Target, a bacterial STAS/SEC14 domain-containing protein: MEWEIKIIEGNRYLEVTTAGVADKDRSLQMAKAIKDTMRQNRITRALIDHRGLSGVSGEIVDIYNRPKLLRFIGLILRIRIAEVVKAEHTDHFKFFETVCFNQGIQLSVFRKKDDAITWLLG

Starting design, a 74-residue minibinder: SVAVVKKRTTGMNKAEKIQNTEDIIDVLKDLLEGLYDILENDPEADPEEVEAFIAEYKADLEGKRALLEKLKAQ

Structure prediction before any mutation:
Amino acid sequence: MEWEIKIIEGNRYLEVTTAGVADKDRSLQMAKAIKDTMRQNRITRALIDHRGLSGVSGEIVDIYNRPKLLRFIGLILRIRIAEVVKAEHTDHFKFFETVCFNQGIQLSVFRKKDDAITWLLG
Amino acid sequence: SVAVVKKRTTGMNKAEKIQNTEDIIDVLKDLLEGLYDILENDPEADPEEVEAFIAEYKADLEGKRALLEKLKAQ
């Protein structure tokens, strides 16, 4: 997995674009890069565009544990995350959204970037 | 704006594999430091859950350290 981070609209949010196959190690590296960029720039909102992914890791343990890990990493930052995904990845990310909601994490999954931005900034 | 592009691990030469492994080790160290801080200082965190994460990421860290040594010995 590869990513690019951009700062949008005078530090209103980060825009992250991903490509390749999502996996645990690269997702951890990306999460740290996003966290460090948010902290350095005092940004608390991120859009992650996953439409460039060719695949997503299917390990069920990782799905259940990622939201808890995000909670622990982000406890000192009140963050909001919008994720944009392909149709074929929707079920995977909707399950992740539900687990995040149950953990009190502000994360929502969208099919369209415009809808994600509207929610992220609302 | 800031742009960060991470090179893929597939097709990497030995030096790139070493650097990538070192980068992951640094991430795991930062993560573990944060988890230990939560275990000590956050009364709302479930200590069994935090300890389970610590154990998982300590094992990952030891695996990456072993991989790094193997790569450097080649």
């Amino acid at each position: 997995m590869e990513w690019e981070i951009k700062i949008i609209e005078g530090n209103r949010y980060l825009e992250v674009t991903t490509a390749g196959v999502a996996d645990k190690d690269r997702s951890l590296q990306m999460a740290k890069a996003i966290k460090d960029t948010m902290r350095q720039n005092r940004i608390t909102r991120a859009l992650i565009d996953h439409r460039g992914l060719s695949g997503v890791s299917g390990e069920i343990v990782d799905i259940y544990n990622r939201p808890k890990l995000l909670r622990f990493i982000g406890l000192i930052l009140r963050i909001r995350i919008a994720e944009v995904v392909k149709a074929e990845h929707t079920d995977h990310f909707k399950f992740f959204e539900t687990v995040c909601f149950n953990q009190g994490i502000q994360l929502s999954v969208f099919r369209k970037k415009d809808d994600a931005i509207t929610w992220l900034l609302g | 704006s800031v742009a960060v592009v991470k090179k893929r691990t597939t097709g990497m030469n030995k030096a790139e594999k070493i650097q990538n492994t070192e980068d992951i080790i640094d991430v795991l160290k930062d993560l573990l430091e944060g988890l230990y801080d939560i275990l000590e200082n956050d009364p709302e965190a479930d200590p069994e859950e935090v300890e389970a994460f610590i154990a998982e990421y300590k094992a990952d860290l030891e695996g990456k350290r072993a991989l790094l040594e193997k790569l450097k010995a080649q």

The target site includes a strand (E2 to I7) and two helical stretches, K24 to T37 and K68 to I76, which mix hydrophobic and charged side chains. All structures and effects on binding here are computed predictions, not measurements. Edits are always to the binder, and each trial is compared with the baseline, the best design so far.

## Trial 1

V27→L lengthens a side chain in the binder's first helix. The starting design has no reliable placement on the target, so its contacts are unknown. Predicted affinity falls, and the placement stays uncertain.

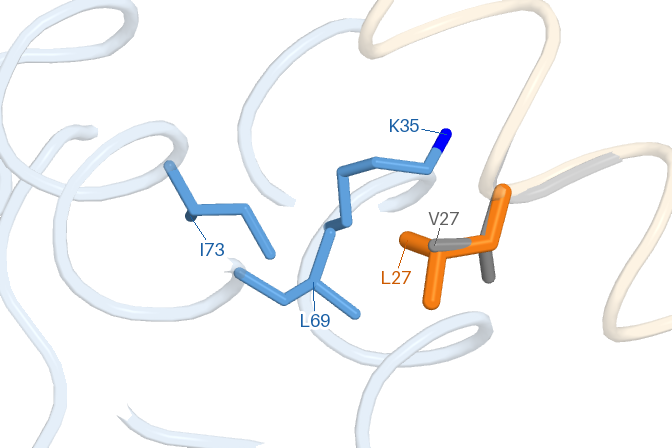
V27→L near target K35, L69 and I73, with the old binder overlaid on the new pose (old side chain gray, new orange, target blue). Dashes in these pictures mark polar contacts in a single prediction; some don't hold up in repeat predictions, and the text doesn't count them.

## Trial 2

V2→D/I38→L/F53→S/E56→Q alters the binder's strand and both helices. The variant is a poorer predicted binder. Neither design docks convincingly, so contacts offer no explanation.

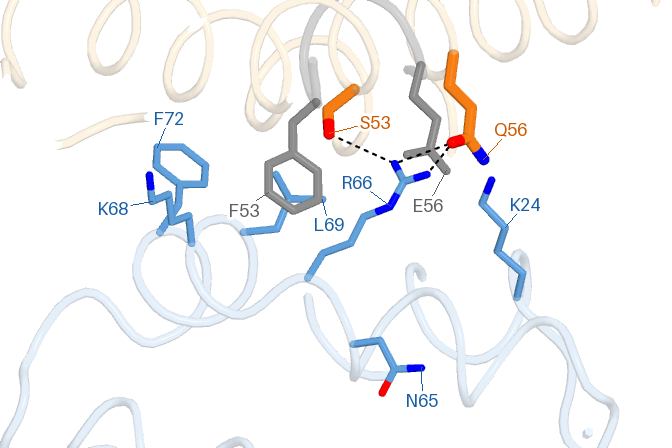
F53→S/E56→Q with target K24, K68, L69 and F72.

## Trial 3

I24→Q makes a hydrophobic first-helix position polar. The edit is predicted to be deleterious, with the pose still unresolved. A nonpolar side chain may suit this position better.

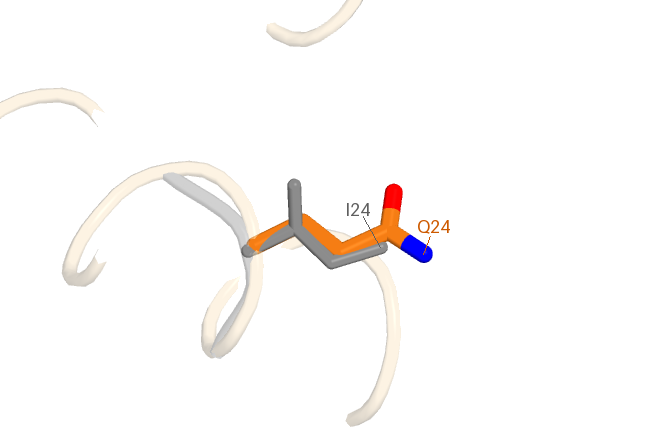
I24→Q, with the old binder overlaid on the new pose and no target residue close enough to draw.

## Trial 4

V4→Y/I24→P puts an aromatic ring on the strand and a proline in the first helix. Predicted binding is reduced, and no clear pose emerges. Proline may disrupt the helix, though the tyrosine could also contribute.

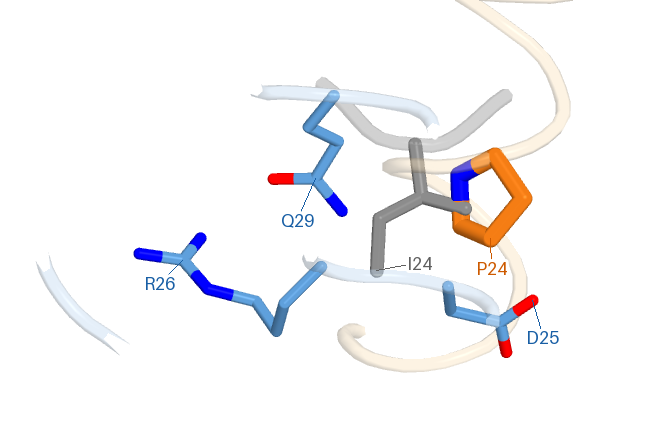
I24→P beside target D25, R26 and Q29.

## Trial 5

D23→G/D30→E/E49→L removes two acidic groups from the helices and lengthens a third. This is expected to be a weaker binder. Without a dependable pose, the three effects remain obscure.

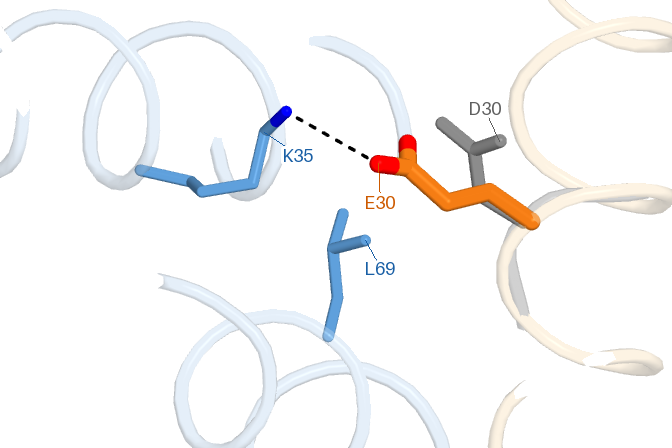
D30→E near target K35 and L69, with the old binder overlaid on the new pose.

## Trial 6

D23→E/V27→I adds one carbon to each of two side chains a turn apart in the first helix. Predicted affinity rises sharply, and both edits enter the baseline.

A defined pose appears: E23 hydrogen-bonds to target Q29, while I27 rests against target L28, Q29 and K32. Extra reach may help both. Leucine alone did not help at 27, so isoleucine's shape or its pairing with E23 may matter.

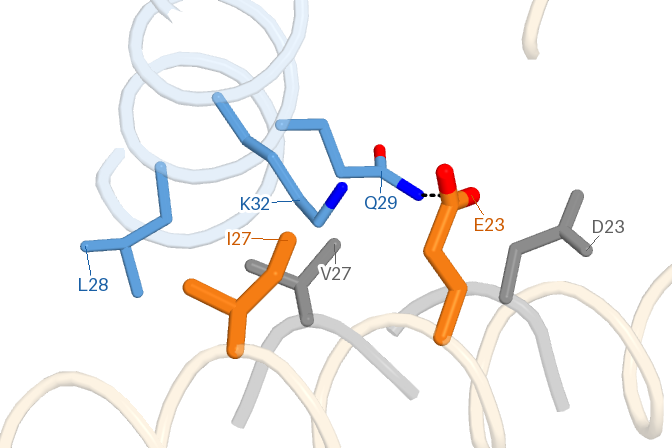
D23→E/V27→I with target L28, Q29 and K32.

## Trial 7

I24→V trims a residue lying against target D25 and Q29. The edit is predicted to be neutral, and I24 stays. Valine keeps both contacts, suggesting that a smaller branched hydrophobe is enough.

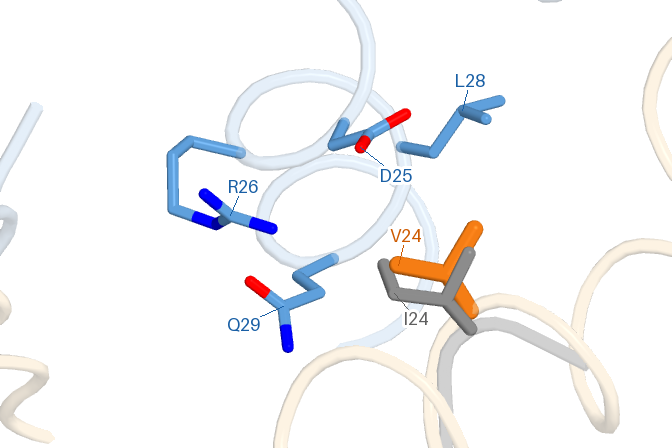
I24→V among target D25, R26, L28 and Q29.

## Trial 8

E23→K/F53→M/D60→E changes three contacts: E23 hydrogen-bonds to target Q29, while in the second helix F53 touches target K68 and D60 forms a salt bridge with target K24. Predicted binding is greatly reduced, and the pose becomes uncertain. The charge reversal near target R26 and K32 is a plausible cause, but is not isolated.

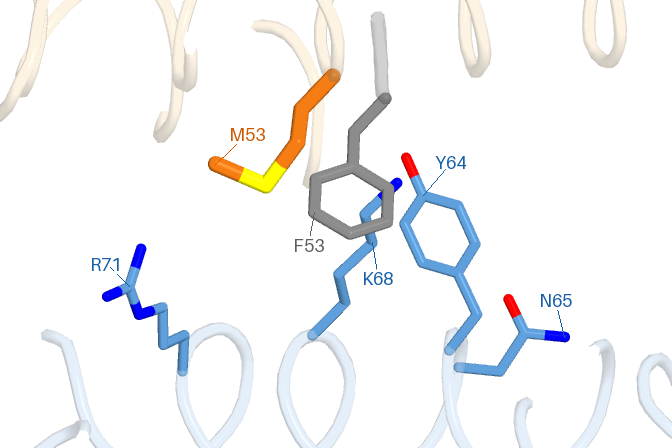
F53→M near target Y64, N65, K68 and R71.

## Trial 9

N20→H/E23→K replaces two first-helix residues that hydrogen-bond to target Q29. The result is a much poorer predicted binder, with no reliable pose. Lysine cannot accept a hydrogen bond as glutamate does, although the histidine may share responsibility.

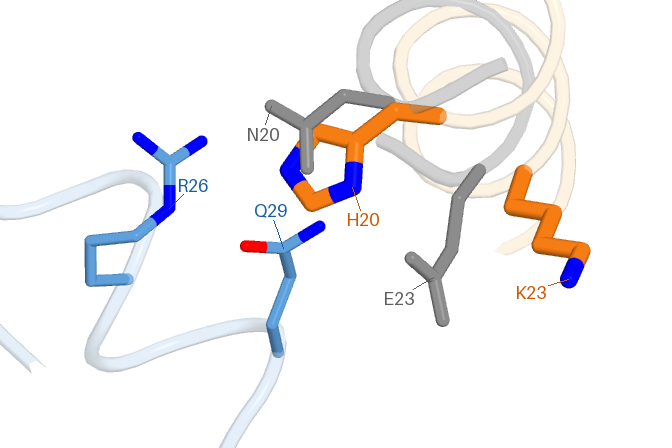
N20→H/E23→K by target R26 and Q29, with the variant overlaid on the earlier pose.

## Trial 10

In K7→R/I27→Y/D42→S, loop residue K7 pairs through its backbone with target W3, I27 contacts target L28, Q29 and K32, and loop residue D42 grazes target R71 and L75. Predicted affinity falls steeply, and the binder no longer docks clearly. Tyrosine may be too bulky at 27, but the loop edits could matter too.

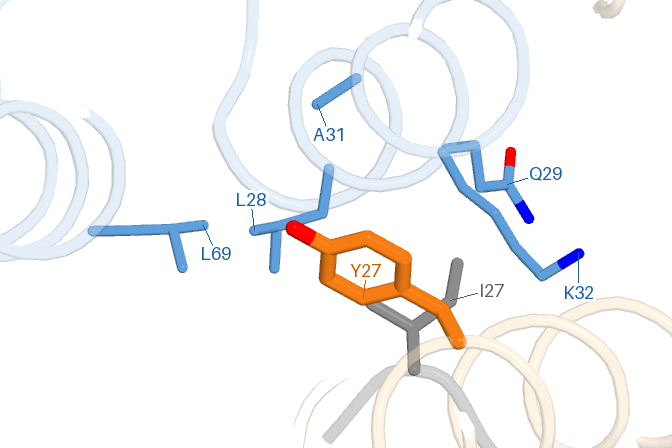
I27→Y with target L28, Q29, A31, K32 and L69.

## Trial 11

L31→F enlarges a first-helix residue that touches target L69. The edit is predicted to be beneficial and is carried forward.

The ring contacts target L28, A31, K32 and F72, probably bridging the two target helices better than leucine. The pose shifts as well. Binder N20 gains a hydrogen bond to target R26, binder L28 meets target L28, and binder D30 pairs with target K32. Binder V5 and K7 lose their backbone bonds to target I5 and W3.

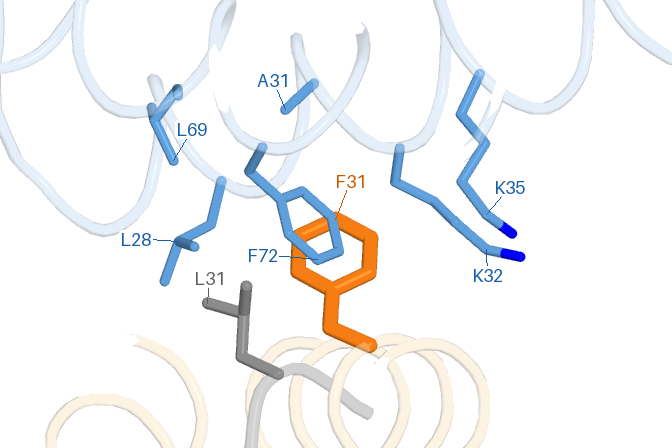
L31→F among target L28, A31, K32, L69 and F72.

## Trial 12

N20→E/E22→Q/D30→E modifies the first helix. N20 hydrogen-bonds to target D25, R26 and Q29, E22 has no consistent partner, and D30 forms salt bridges with target K32 and K35. Predicted binding is improved, and all three edits are kept.

E20 forms a salt bridge with target R26, while Q22 stays unengaged. E30 retains both bridges and packs against target K32, despite approaching the like-charged target D36. Better pairing with this basic face is a likely reason, though no edit can be credited alone.

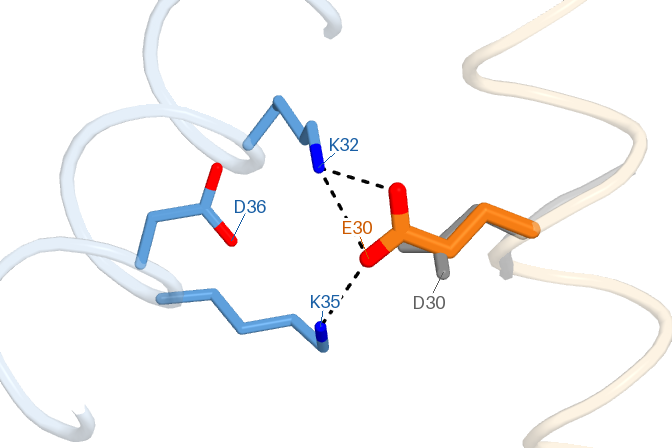
D30→E with target K32, K35 and D36.

## Trial 13

K6→M changes a strand residue that lies against target W3 and shares a backbone hydrogen bond with it. The variant is expected to be a weaker binder.

Methionine only brushes the tryptophan, and the bond disappears. Binder V2 and E23 lose packing with target K6 and Q29, although binder Y57 gains target L69. Lysine may help hold the strands together.

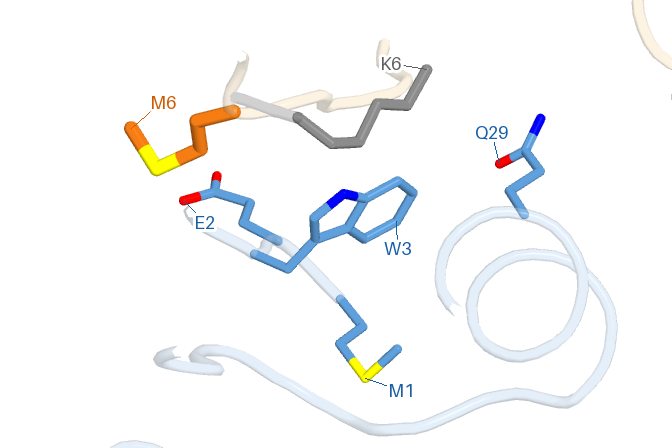
K6→M near target M1, E2, W3 and Q29.

## Trial 14

In I24→T/E44→R/E49→I, I24 contacts target D25 and Q29, loop residue E44 grazes target R78, and second-helix E49 forms a salt bridge with target R71. Predicted affinity falls.

T24 makes only glancing contacts, R44 puts positive charge beside target R78, and I49 trades the bridge for contact with target Q103. Looser packing and poorer charge matching could both contribute.

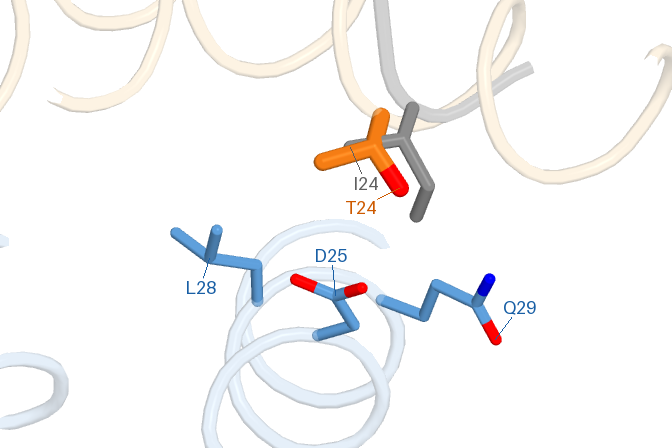
I24→T beside target D25, L28 and Q29.

## Trial 15

K6→E/F53→W/E56→W replaces the partner of target W3 and two second-helix residues. F53 rests on target K68, R71, F72 and L75, and E56 forms salt bridges with target K24 and K68. The combination is predicted to be strongly deleterious.

The pose moves, E6 has no lasting contact, W53 loses target L75, and W56 just grazes target N65 and K68. Binder V2 and A3 also lose strand packing. The added bulk apparently cannot replace these interactions.

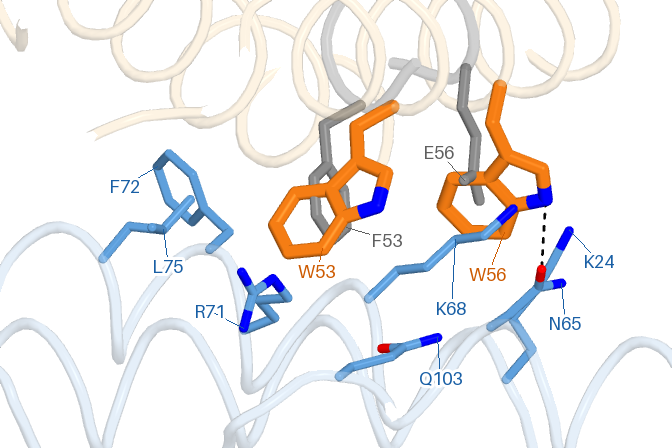
F53→W/E56→W with target K24, N65, K68, R71, F72 and L75.

## Trial 16

E23→Q/F53→P neutralizes a partner of target Q29 and removes the ring lying on target K68, R71, F72 and L75. Predicted binding is sharply reduced, leaving no trustworthy pose. Proline probably distorts the second helix, so the cost of the lost charge is unclear.

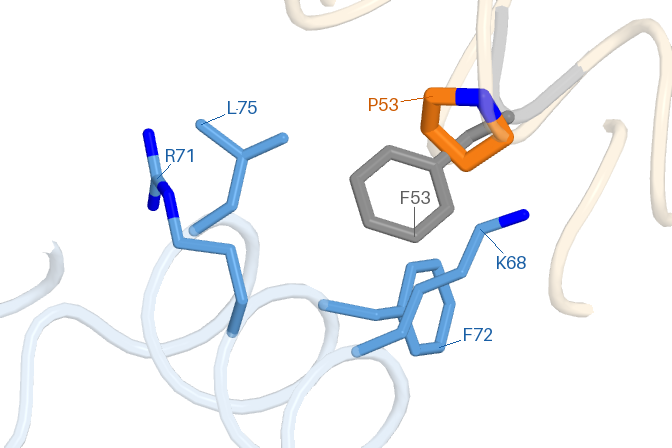
F53→P by target K68, R71, F72 and L75, with the variant overlaid on the earlier pose.

## Trial 17

E23→R/I27→M changes two residues touching target Q29, with I27 also reaching target K32. This is expected to be a far weaker binder, and its placement is unresolved. Positive charge at 23 again accompanies a large loss, though methionine may also fit less well than isoleucine.

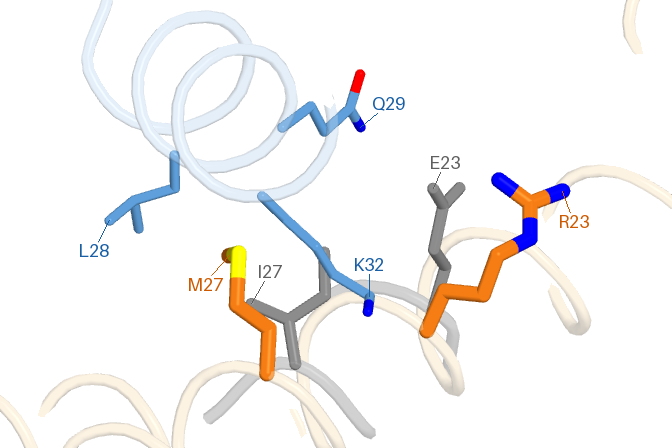
E23→R/I27→M with target L28, Q29 and K32.

## Trial 18

I38→A/F53→L/A66→Q/L71→V spans both helices. I38 contacts target L75 and I76, and F53 contacts target K68, R71, F72 and L75, while A66 and L71 have no regular partners. Predicted affinity rises, and all four edits join the baseline.

A38 only skims target I76, L53 keeps just target K68 and R71, and Q66 and V71 remain unengaged. Binder E56 loses its bridge to target K24. These reduced contacts do not explain the gain.

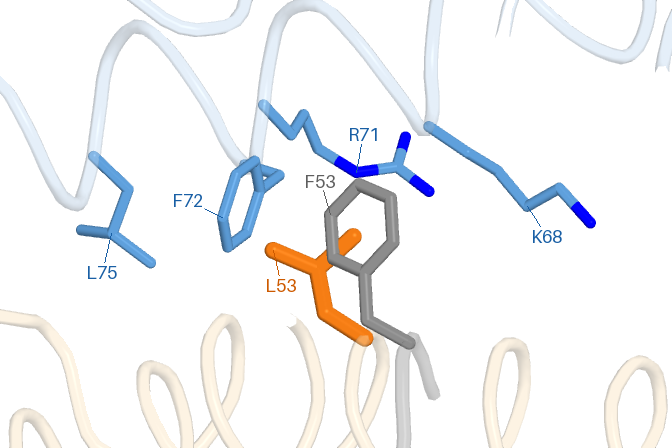
F53→L with target K68, R71, F72 and L75.

## What the target wants

The best design comes from trial 18, a far better predicted binder than the start, with a confidently modelled interface: SVAVVKKRTTGMNKAEKIQETQEIIDILKEFLEGLYDALENDPEADPEEVEALIAEYKADLEGKRQLLEKVKAQ

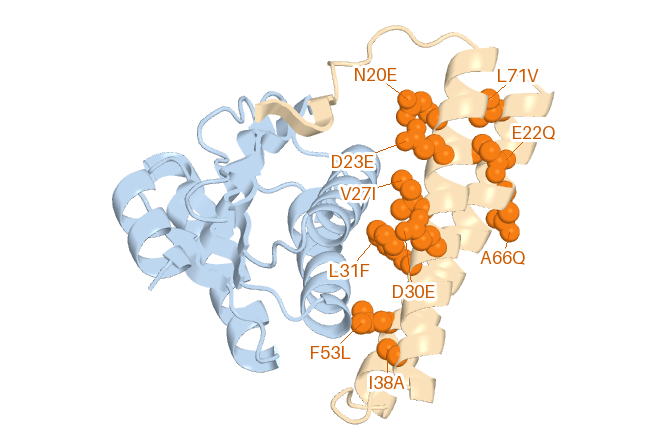
The final complex, with the target pale blue, the binder pale orange and side chains that differ from the start as orange spheres.

The predictions favor a hydrophobic center on the binder's first helix: isoleucine or valine at 24, isoleucine at 27 against target L28, Q29 and K32, and phenylalanine at 31 reaching target F72. Binder L35 and Y57 also cover target F72, while L53 lies along target K68 and R71.

Around this center, they favor acidic side chains. Binder E20 pairs with target R26, E23 with Q29, E30 with K32 and K35, D42 and E44 with R78, E56 with R71, and D60 with K24 and K68. The binder's opening strand pairs with target W3, I5 and I7, and lysine is preferred at binder position 6.

The predictions argue against positive charge at binder positions 23 and 44, polar residues at 24, tyrosine at 27, tryptophans at 53 and 56, and proline within either helix. Most of these warnings come from combined edits, so they are less certain than the single-edit results at positions 6, 24, 27 and 31.